# Design review: a helical minibinder against a ricin B lectin domain protein

The target was a ricin B lectin domain-containing protein from Kibdelosporangium phytohabitans, possibly a single domain of it.

Target sequence: MAISQVFTSDPNPGGFAEWNHDTNFFKVCDRQNDGYSAEGWVYDVDTGEDIAHLVDPSHGDGCSGTAVPQGNGHRLNLRVCLLRGGNRNFTGARDIGRG

Starting design, a 94-residue minibinder: QRLLSAAEIFDRLRGMSDEEMVRFLREQVREWLRNVYPRLSEEEQERAENYREGLIRLVESGIGESDLSPSERRLQRLMARATREAFAEYEAEQ

The predicted pose of the binder on its target:
């Protein structure tokens, strides 16, 4: 599949992150309008470094996204959490294969 | 019990011990497994299994630990435990 997703770990997940393998586009989305934001990272497993970081504000029903061309062909891990008052809760993560 | 939002869950966790937190979170995951999981497509069920595996791997690998406070790491570990236990209980009941 061209899209890989990871959800936050709360039982009824409030947020997600995704990677488009065709375009190297990283996106973070908040699914709930309850005072949380969604925060996400792309981790490059081959280099051991985070290569992208986004926050999607809680007030909208859109997502925040950016192209991350340096992830192309690298083994990647996505992380996402819900962010409220500076606290990062319910982190989820997924190895998504090569960018 | 009905499924709670992330905000409702977090507010309920205030003041709980580790044991209380795991028990409460496990019940929430079990409620999801009873009322949502069986109605998912096979592909959606596979994604749910992948979330469980990913959370366990995150805890084991230490990826992103420098971004989290001790209390945030605690919740991550307890959520992972609750999720693993709830899935194991569900599978045993099938």
């Amino acid at each position: 599949m061209a899209i890989s997703q990871v959800f936050t770990s709360d039982p009824n997940p409030g947020g997600f992150a995704e990677w488009n393998h065709d375009t190297n586009f990283f996106k973070v989305c908040d699914r709930q309008n309850d005072g949380y934001s969604a925060e996400g990272w792309v981790y490059d497993v081959d280099t051991g470094e985070d290569i992208a970081h986004l926050v999607d504000p809680s007030h909208g029903d859109g997502c925040s996204g950016t192209a991350v061309p340096q992830g192309n062909g690298h083994r990647l891990n996505l992380r996402v959490c819900l962010l409220r008052g500076g606290n990062r809760n319910f982190t989820g993560a997924r190895d998504i294969g090569r960018g | 019990q009905r499924l709670l939002s992330a905000a409702e869950i977090f507010d309920r966790l205030r003041g709980m011990s580790d044991e209380e937190m795991v028990r409460f979170l496990r019940e929430q995951v079990r409620e999801w497994l009873r009322n949502v999981y069986p109605r998912l497509s096979e592909e959606e069920q596979e994604r749910a299994e992948n979330y469980r595996e990913g959370l366990i791997r995150l805890v084991e690998s230490g990826i992103g630990e420098s971004d989290l406070s001790p209390s945030e790491r605690r919740l991550q570990r307890l959520m992972a435990r609750a999720t693993r236990e709830a899935f194991a209980e569900y599978e045993a009941e099938q």

Every structure and every effect on binding described here was computed, not measured.

In the starting model, binder helices 1, 2 and 4 gathered around target Pro11 and Phe90. Helix 3 reached target Ser9, Thr91 and Ala93, and the loop after it lay against target Arg79 and Arg88. Each step mutated the template, meaning the best binder design so far, and was compared with it.

## Helix 3, the loops and helix 1

Step 1 introduced R47V in helix 3, where binder Arg47 had no steady contact with the target. The predicted effect was positive, and the variant became the template. Val47 rested against target Phe7, probably giving that ring a suitable nonpolar neighbor. Contacts also shifted elsewhere: binder Ser5 and Ala6 gained target Asp34 and Gln32, respectively, while the losses included binder Arg57's salt bridge to target Asp95.

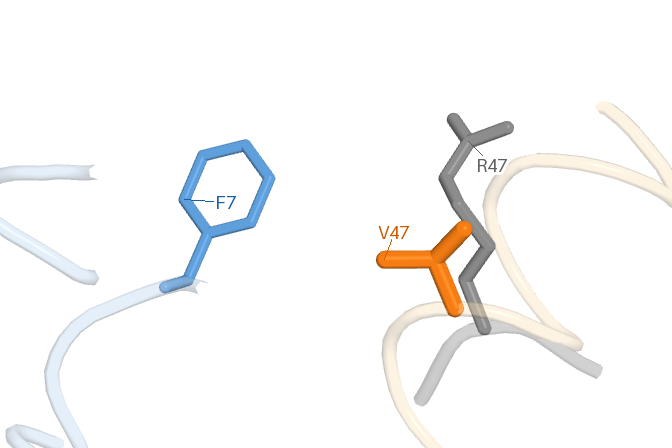
R47V beside target Phe7, with the old side chain in gray, the new one in orange and the target's residues in blue. The close-ups each come from a single predicted structure, whose polar contacts are dashed; the description keeps to bonds found in a majority of the models.

Step 2 combined L3A/L68V in the binder's loops, where Leu3 lay against target Asn12 and Leu68 grazed target Arg88. The result was a large predicted loss, and neither mutation was kept. The variant could not be placed reliably on the target. Shortening either leucine may have removed supporting packing.

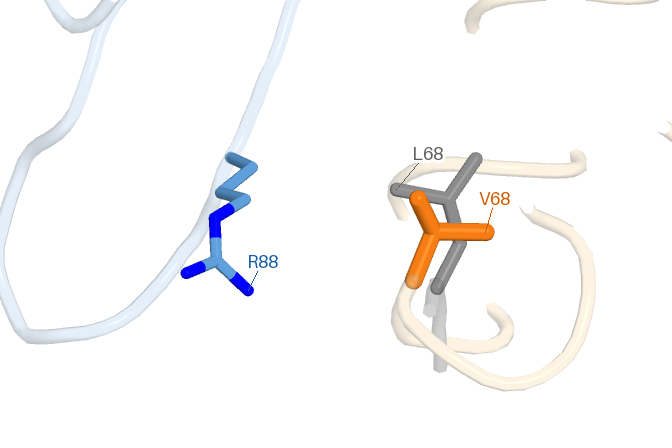
L68V near target Arg88, with the variant overlaid on the template's pose.

Step 3 made F10Y in helix 1, where binder Phe10 touched target Asn89. This was predicted to stabilize the complex and was carried forward. Tyr10 touched both Asn89 and Phe90 of the target. No hydrogen bond to the target appeared, so the benefit may have come from how the ring sat.

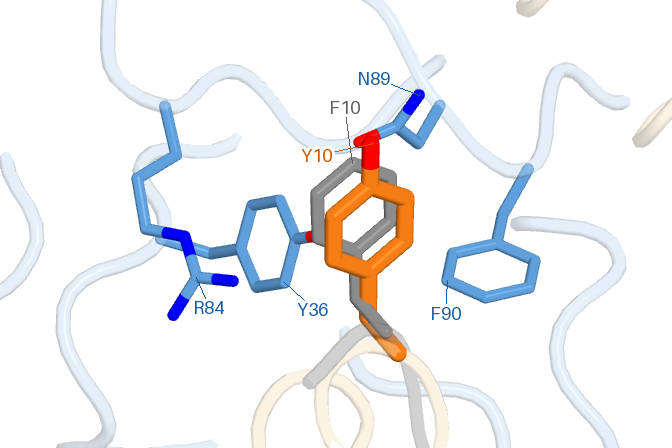
F10Y among target Tyr36, Arg84, Asn89 and Phe90.

## Along the target's strands and around its Pro11

Step 4 paired Y51Q/S66W. Binder Tyr51 had rested on target Phe7 and Ser9, while binder Ser66 had no consistent partner. The variant was expected to be a stronger binder and became the template. Gln51 met target Val6 and Phe7 and hydrogen-bonded to the Phe7 backbone, and Trp66 spread over target Trp41, Arg79, Cys81 and Thr91. Binder Gln76 also gained a hydrogen bond to target Thr91. An amide suits exposed strand backbone and an indole can cover a broad patch, so either mutation or both could have helped.

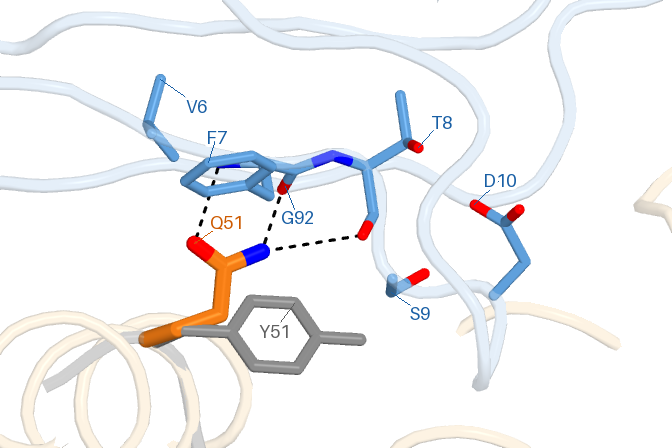
Y51Q beside target Val6 through Asp10 and Gly92.

Step 5 tried Q28L/L58M, where binder Gln28 touched target Pro11 and binder Leu58 covered target Thr91, Gly92 and Ala93. Predicted binding was essentially unchanged, and the template stayed. Both new side chains kept the same partners, suggesting some tolerance at these positions.

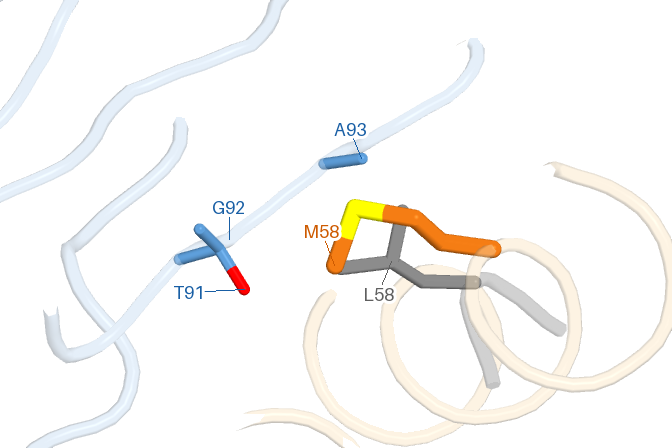
L58M against target Thr91, Gly92 and Ala93.

In step 6, Q76K replaced the helix 4 glutamine that hydrogen-bonded to target Thr91. It was predicted to diminish binding and was dropped. Lys76 only brushed Thr91, and other contacts lapsed, including that of binder Trp66 with target Trp41. The neutral amide probably fitted the threonine better than a longer, charged side chain did.

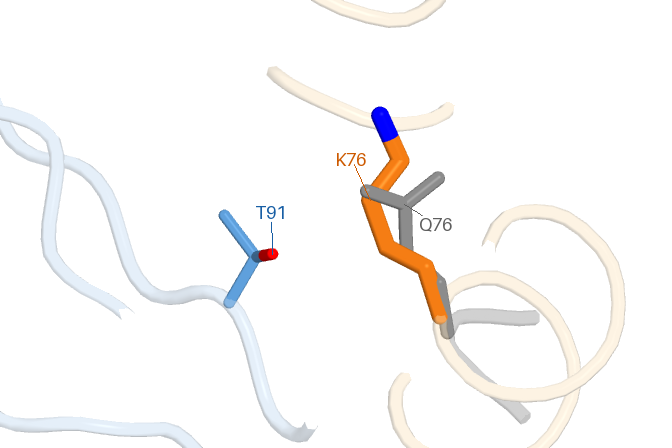
Q76K next to target Thr91.

Step 7 introduced W32F/L75F. Binder Trp32 had touched target Pro11 and Asn12, and binder Leu75 target Asn89 and Phe90. The predicted effect was neutral, so the pair was not adopted. Phe32 touched target Asn12 and Pro13, and Phe75 target Ser9 and Phe90. A salt bridge formed to target Arg94 as another to target Arg84 disappeared, so gains and losses may have balanced.

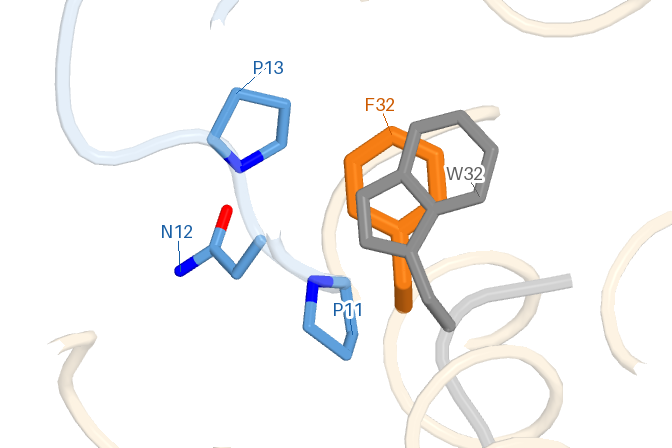
W32F beside target Pro11, Asn12 and Pro13.

Step 8 made W32I/Q51L, replacing the binder's tryptophan over target Pro11 and Asn12 and its glutamine bonded to the backbone of target Phe7. The pair was predicted to destabilize the complex severely and was discarded. No dependable binding arrangement emerged. Leucine's side chain cannot hydrogen-bond and isoleucine covers less than an indole, but the two possible causes could not be separated.

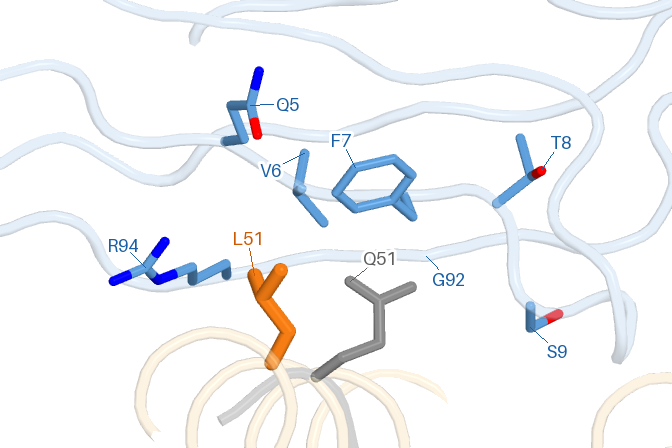
Q51L overlaid on the template's pose, near target Gln5 through Ser9, Gly92 and Arg94.

Step 9 placed N50E in helix 3, where binder Asn50 made glancing contact with target Arg94. There was no clear predicted gain or loss, and the template stood. Glu50 formed a salt bridge with Arg94, while binder Ser5 and Leu58 each lost a contact. The charge pair may have done little more than repay the cost of shedding water.

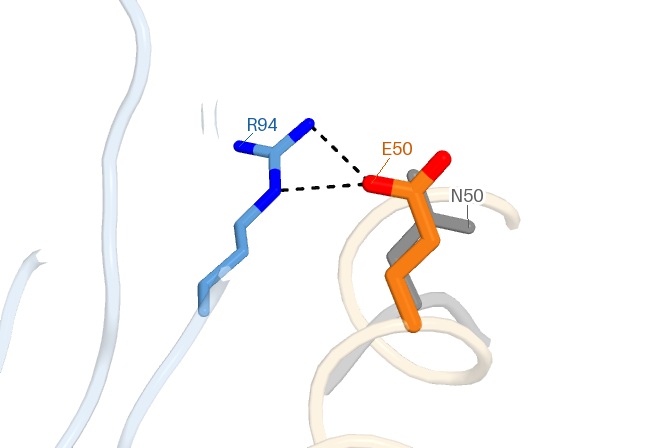
N50E facing target Arg94.

## Side chains that meet the target's backbone

Step 10 tested E72Q in helix 4. Binder Glu72 had lain against target Asn87 and Arg88, hydrogen-bonding to the Arg88 backbone. The predicted effect was negative, and glutamate was retained. Gln72 still touched Arg88 but bonded to Asn87 instead. A carboxylate was probably the better partner for that stretch of backbone.

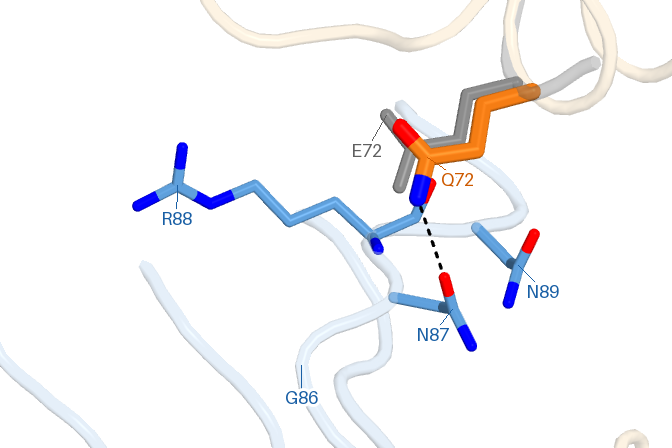
E72Q beside target Gly86, Asn87, Arg88 and Asn89.

Step 11, Q51F, changed the binder glutamine that touched target Val6 and bonded to the backbone of target Phe7. The variant was expected to be a weaker binder and was set aside. Phe51 lay along target Phe7, Thr8 and Ser9 without that bond. Together with the tyrosine and leucine versions, this suggested that the site favored a hydrogen-bonding amide over bulk.

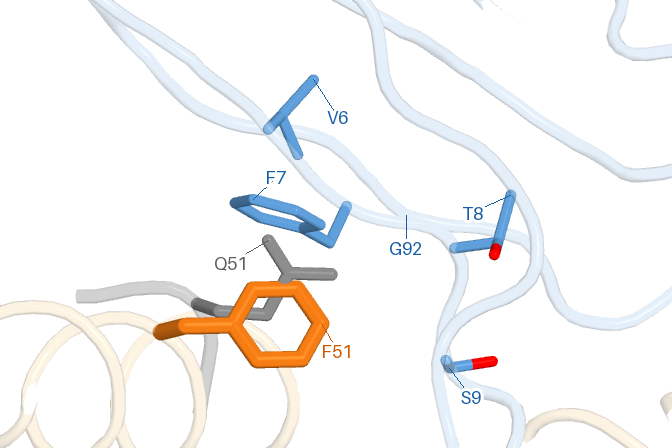
Q51F near target Val6, Phe7, Thr8, Ser9 and Gly92.

## The binder's N-terminal region and the flanks of the site

Step 12 brought A6Q/I9Q to helix 1. Binder Ala6 had nestled among target Asp10, Tyr36 and Phe90, with backbone hydrogen bonds to target Gln32 and Asp34, and binder Ile9 had touched target Pro11 and Phe90. The predicted effect was strongly negative, leaving the template in place. Gln6 bonded to target Asp34 and touched Tyr36, Leu82 and Phe90, while Gln9 scarcely reached the old partners. Binder Ser5 and Ala7 lost their bonds to target Asp34. Crowding at position 6, polarity at position 9 or both may have unseated the helix.

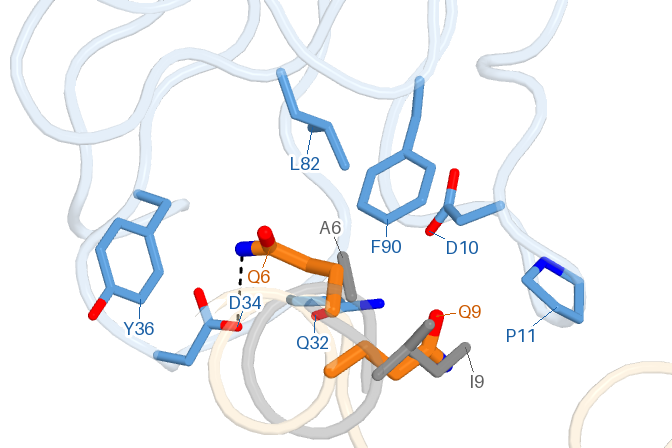
A6Q/I9Q among target Asp10, Pro11, Gln32, Asp34, Tyr36, Leu82 and Phe90.

Step 13 made I63W in the loop after helix 3, where binder Ile63 skimmed target Arg79. Expected binding stayed about level, and the mutation was not kept. Trp63 only grazed target Asn77 and Arg79, so the position was probably too peripheral to use a larger ring.

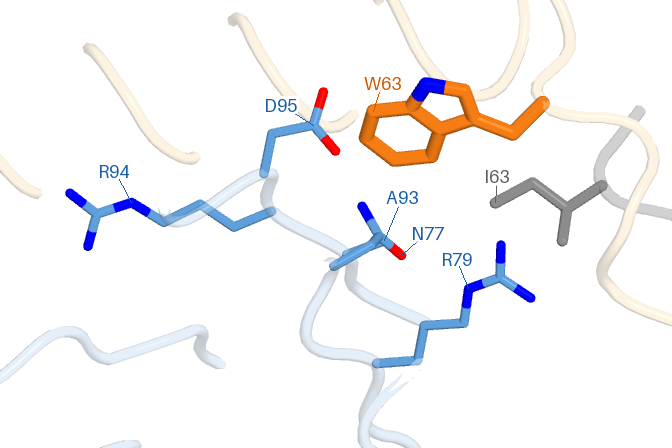
I63W near target Asn77, Arg79 and Ala93 through Asp95.

Step 14 introduced L4G, where binder Leu4 lightly touched target Asn12. It was predicted to diminish binding sharply and was rejected. Gly4 kept the same faint contact, so local contacts did not explain the result. Hydrogen bonds from binder Ala6 to target Asp34 and from binder Gln76 to target Thr91 disappeared, perhaps because glycine loosened the binder's own structure.

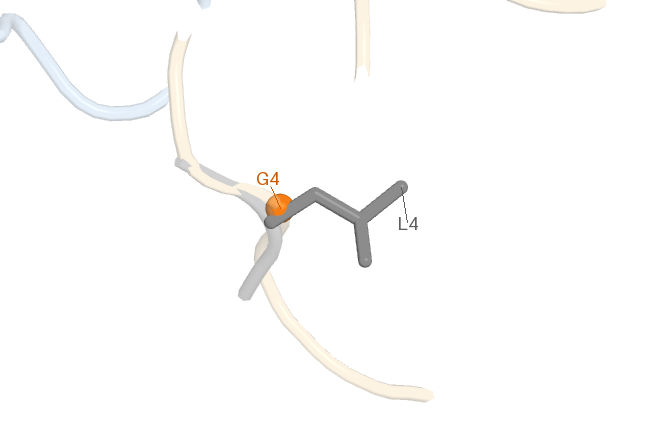
L4G, with no target residue near enough to be drawn.

Step 15 applied E72L to the binder glutamate that touched target Asn87 and bonded to the backbone of target Arg88. A large predicted loss followed, and Glu72 stayed. The model found no convincing placement for this variant. Leucine offers no hydrogen-bond acceptor in its side chain, which may explain why it fared worse than glutamine.

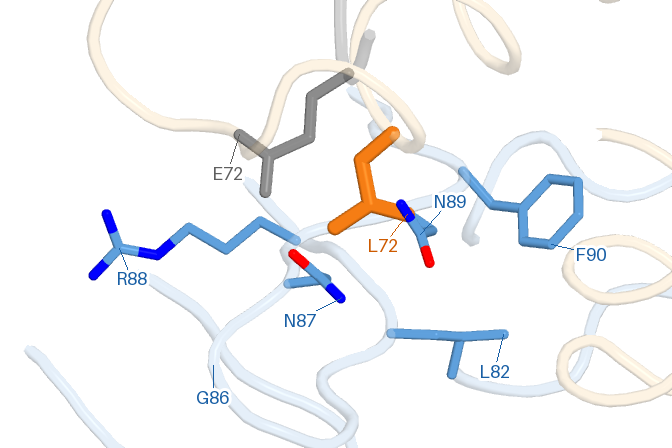
E72L overlaid on the template's pose, near target Leu82 and Gly86 through Phe90.

Step 16 joined L3A/L58K. Binder Leu3 had contacted target Asn12, and binder Leu58 target Thr91, Gly92 and Ala93. The variant was expected to be a much weaker binder and was not pursued. Its position on the target was too uncertain to assign contacts. Burying a lysine could have been costly, but L3A was also present in step 2, and neither mutation was tested alone.

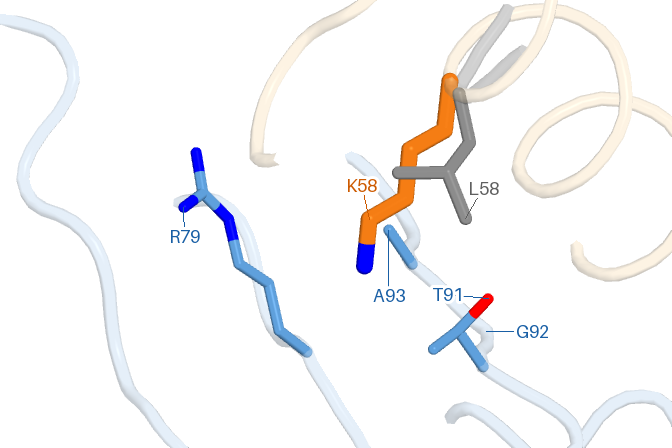
L58K overlaid on the template's pose, near target Arg79, Thr91, Gly92 and Ala93.

## Helix 1 against target Pro11 and Phe90

Step 17 combined L3M/I9V, where binder Leu3 met target Asn12 and binder Ile9 met target Pro11 and Phe90. The pair was predicted to boost binding and entered the template. Met3 and Val9 kept those partners, and binder Leu58 lost touch with target Gly92. The contacts did not account for the gain, which may have reflected a subtly better fit at either position.

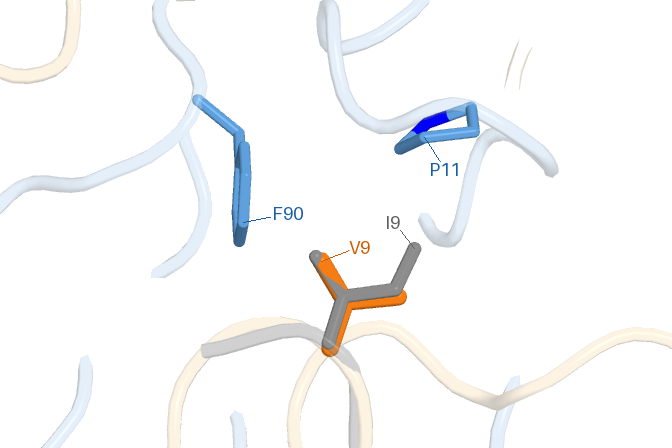
I9V beside target Pro11 and Phe90.

Step 18 made the reversion Y10F, where binder Tyr10 lay against target Asn89 and Phe90. The predicted effect was negligible, and tyrosine remained. Phe10 now touched both residues too. This suggested that ring contact mattered more than the hydroxyl, and that tyrosine's earlier advantage depended on the surrounding design.

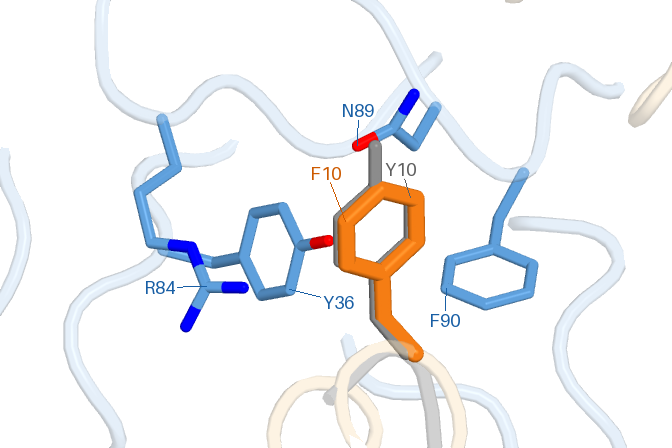
Y10F among target Tyr36, Arg84, Asn89 and Phe90.

Step 19 tried V9A, where binder Val9 touched target Pro11 and Phe90. It was predicted to destabilize the complex, so valine was kept. Ala9 made no lasting contact with the target, probably because a methyl group was too short to reach the two rings.

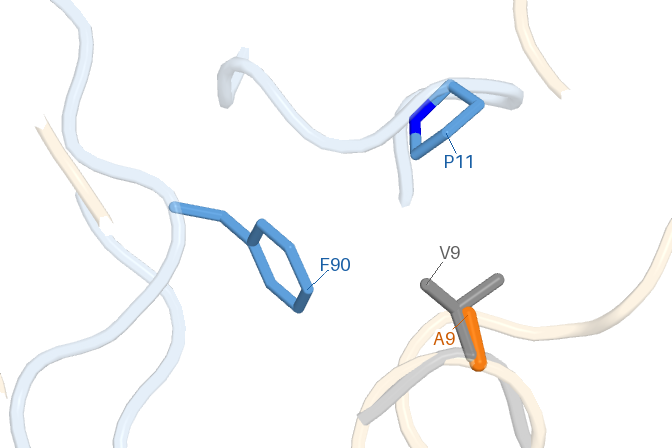
V9A near target Pro11 and Phe90.

## The interface as a whole

The best design came from step 17 and carried L3M/I9V/F10Y/R47V/Y51Q/S66W. It was expected to be a much stronger binder than the starting design, and its interface was modelled with confidence.

Final sequence: QRMLSAAEVYDRLRGMSDEEMVRFLREQVREWLRNVYPRLSEEEQEVAENQREGLIRLVESGIGEWDLSPSERRLQRLMARATREAFAEYEAEQ

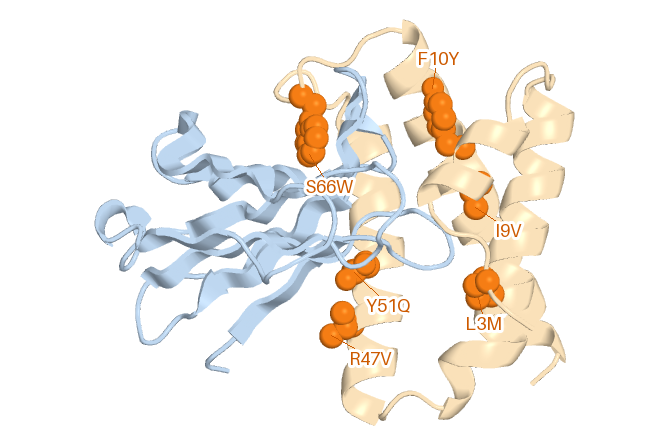
The final complex, with the target in pale blue, the binder in pale orange and the side chains that differ from the start as orange spheres.

The predictions favored largely nonpolar cover for target Pro11 and Phe90, supplied by binder Ala6, Val9, Val29, Trp32, Leu75 and Met79 and by either tyrosine or phenylalanine at position 10. Along the target's strands, they favored binder Val47 against target Phe7. Binder Trp66 over the patch around target Trp41 and Arg79, and binder Met3 at target Asn12, also belonged to the best design, although each arrived with another mutation.

The preferred polar groups were specific: binder Gln51 for the backbone of target Phe7, binder Glu72 for the backbone of target Arg88, and binder Gln76 for target Thr91. A salt bridge from binder position 50 or extra bulk at 63 brought no predicted benefit.

On the binder, the predictions argued against glycine at position 4, alanine at 9, phenylalanine at 51, glutamine or leucine at 72, and lysine at 76. The large predicted losses from L3A/L68V, W32I/Q51L, A6Q/I9Q and L3A/L58K counted against those pairs without showing which member was responsible.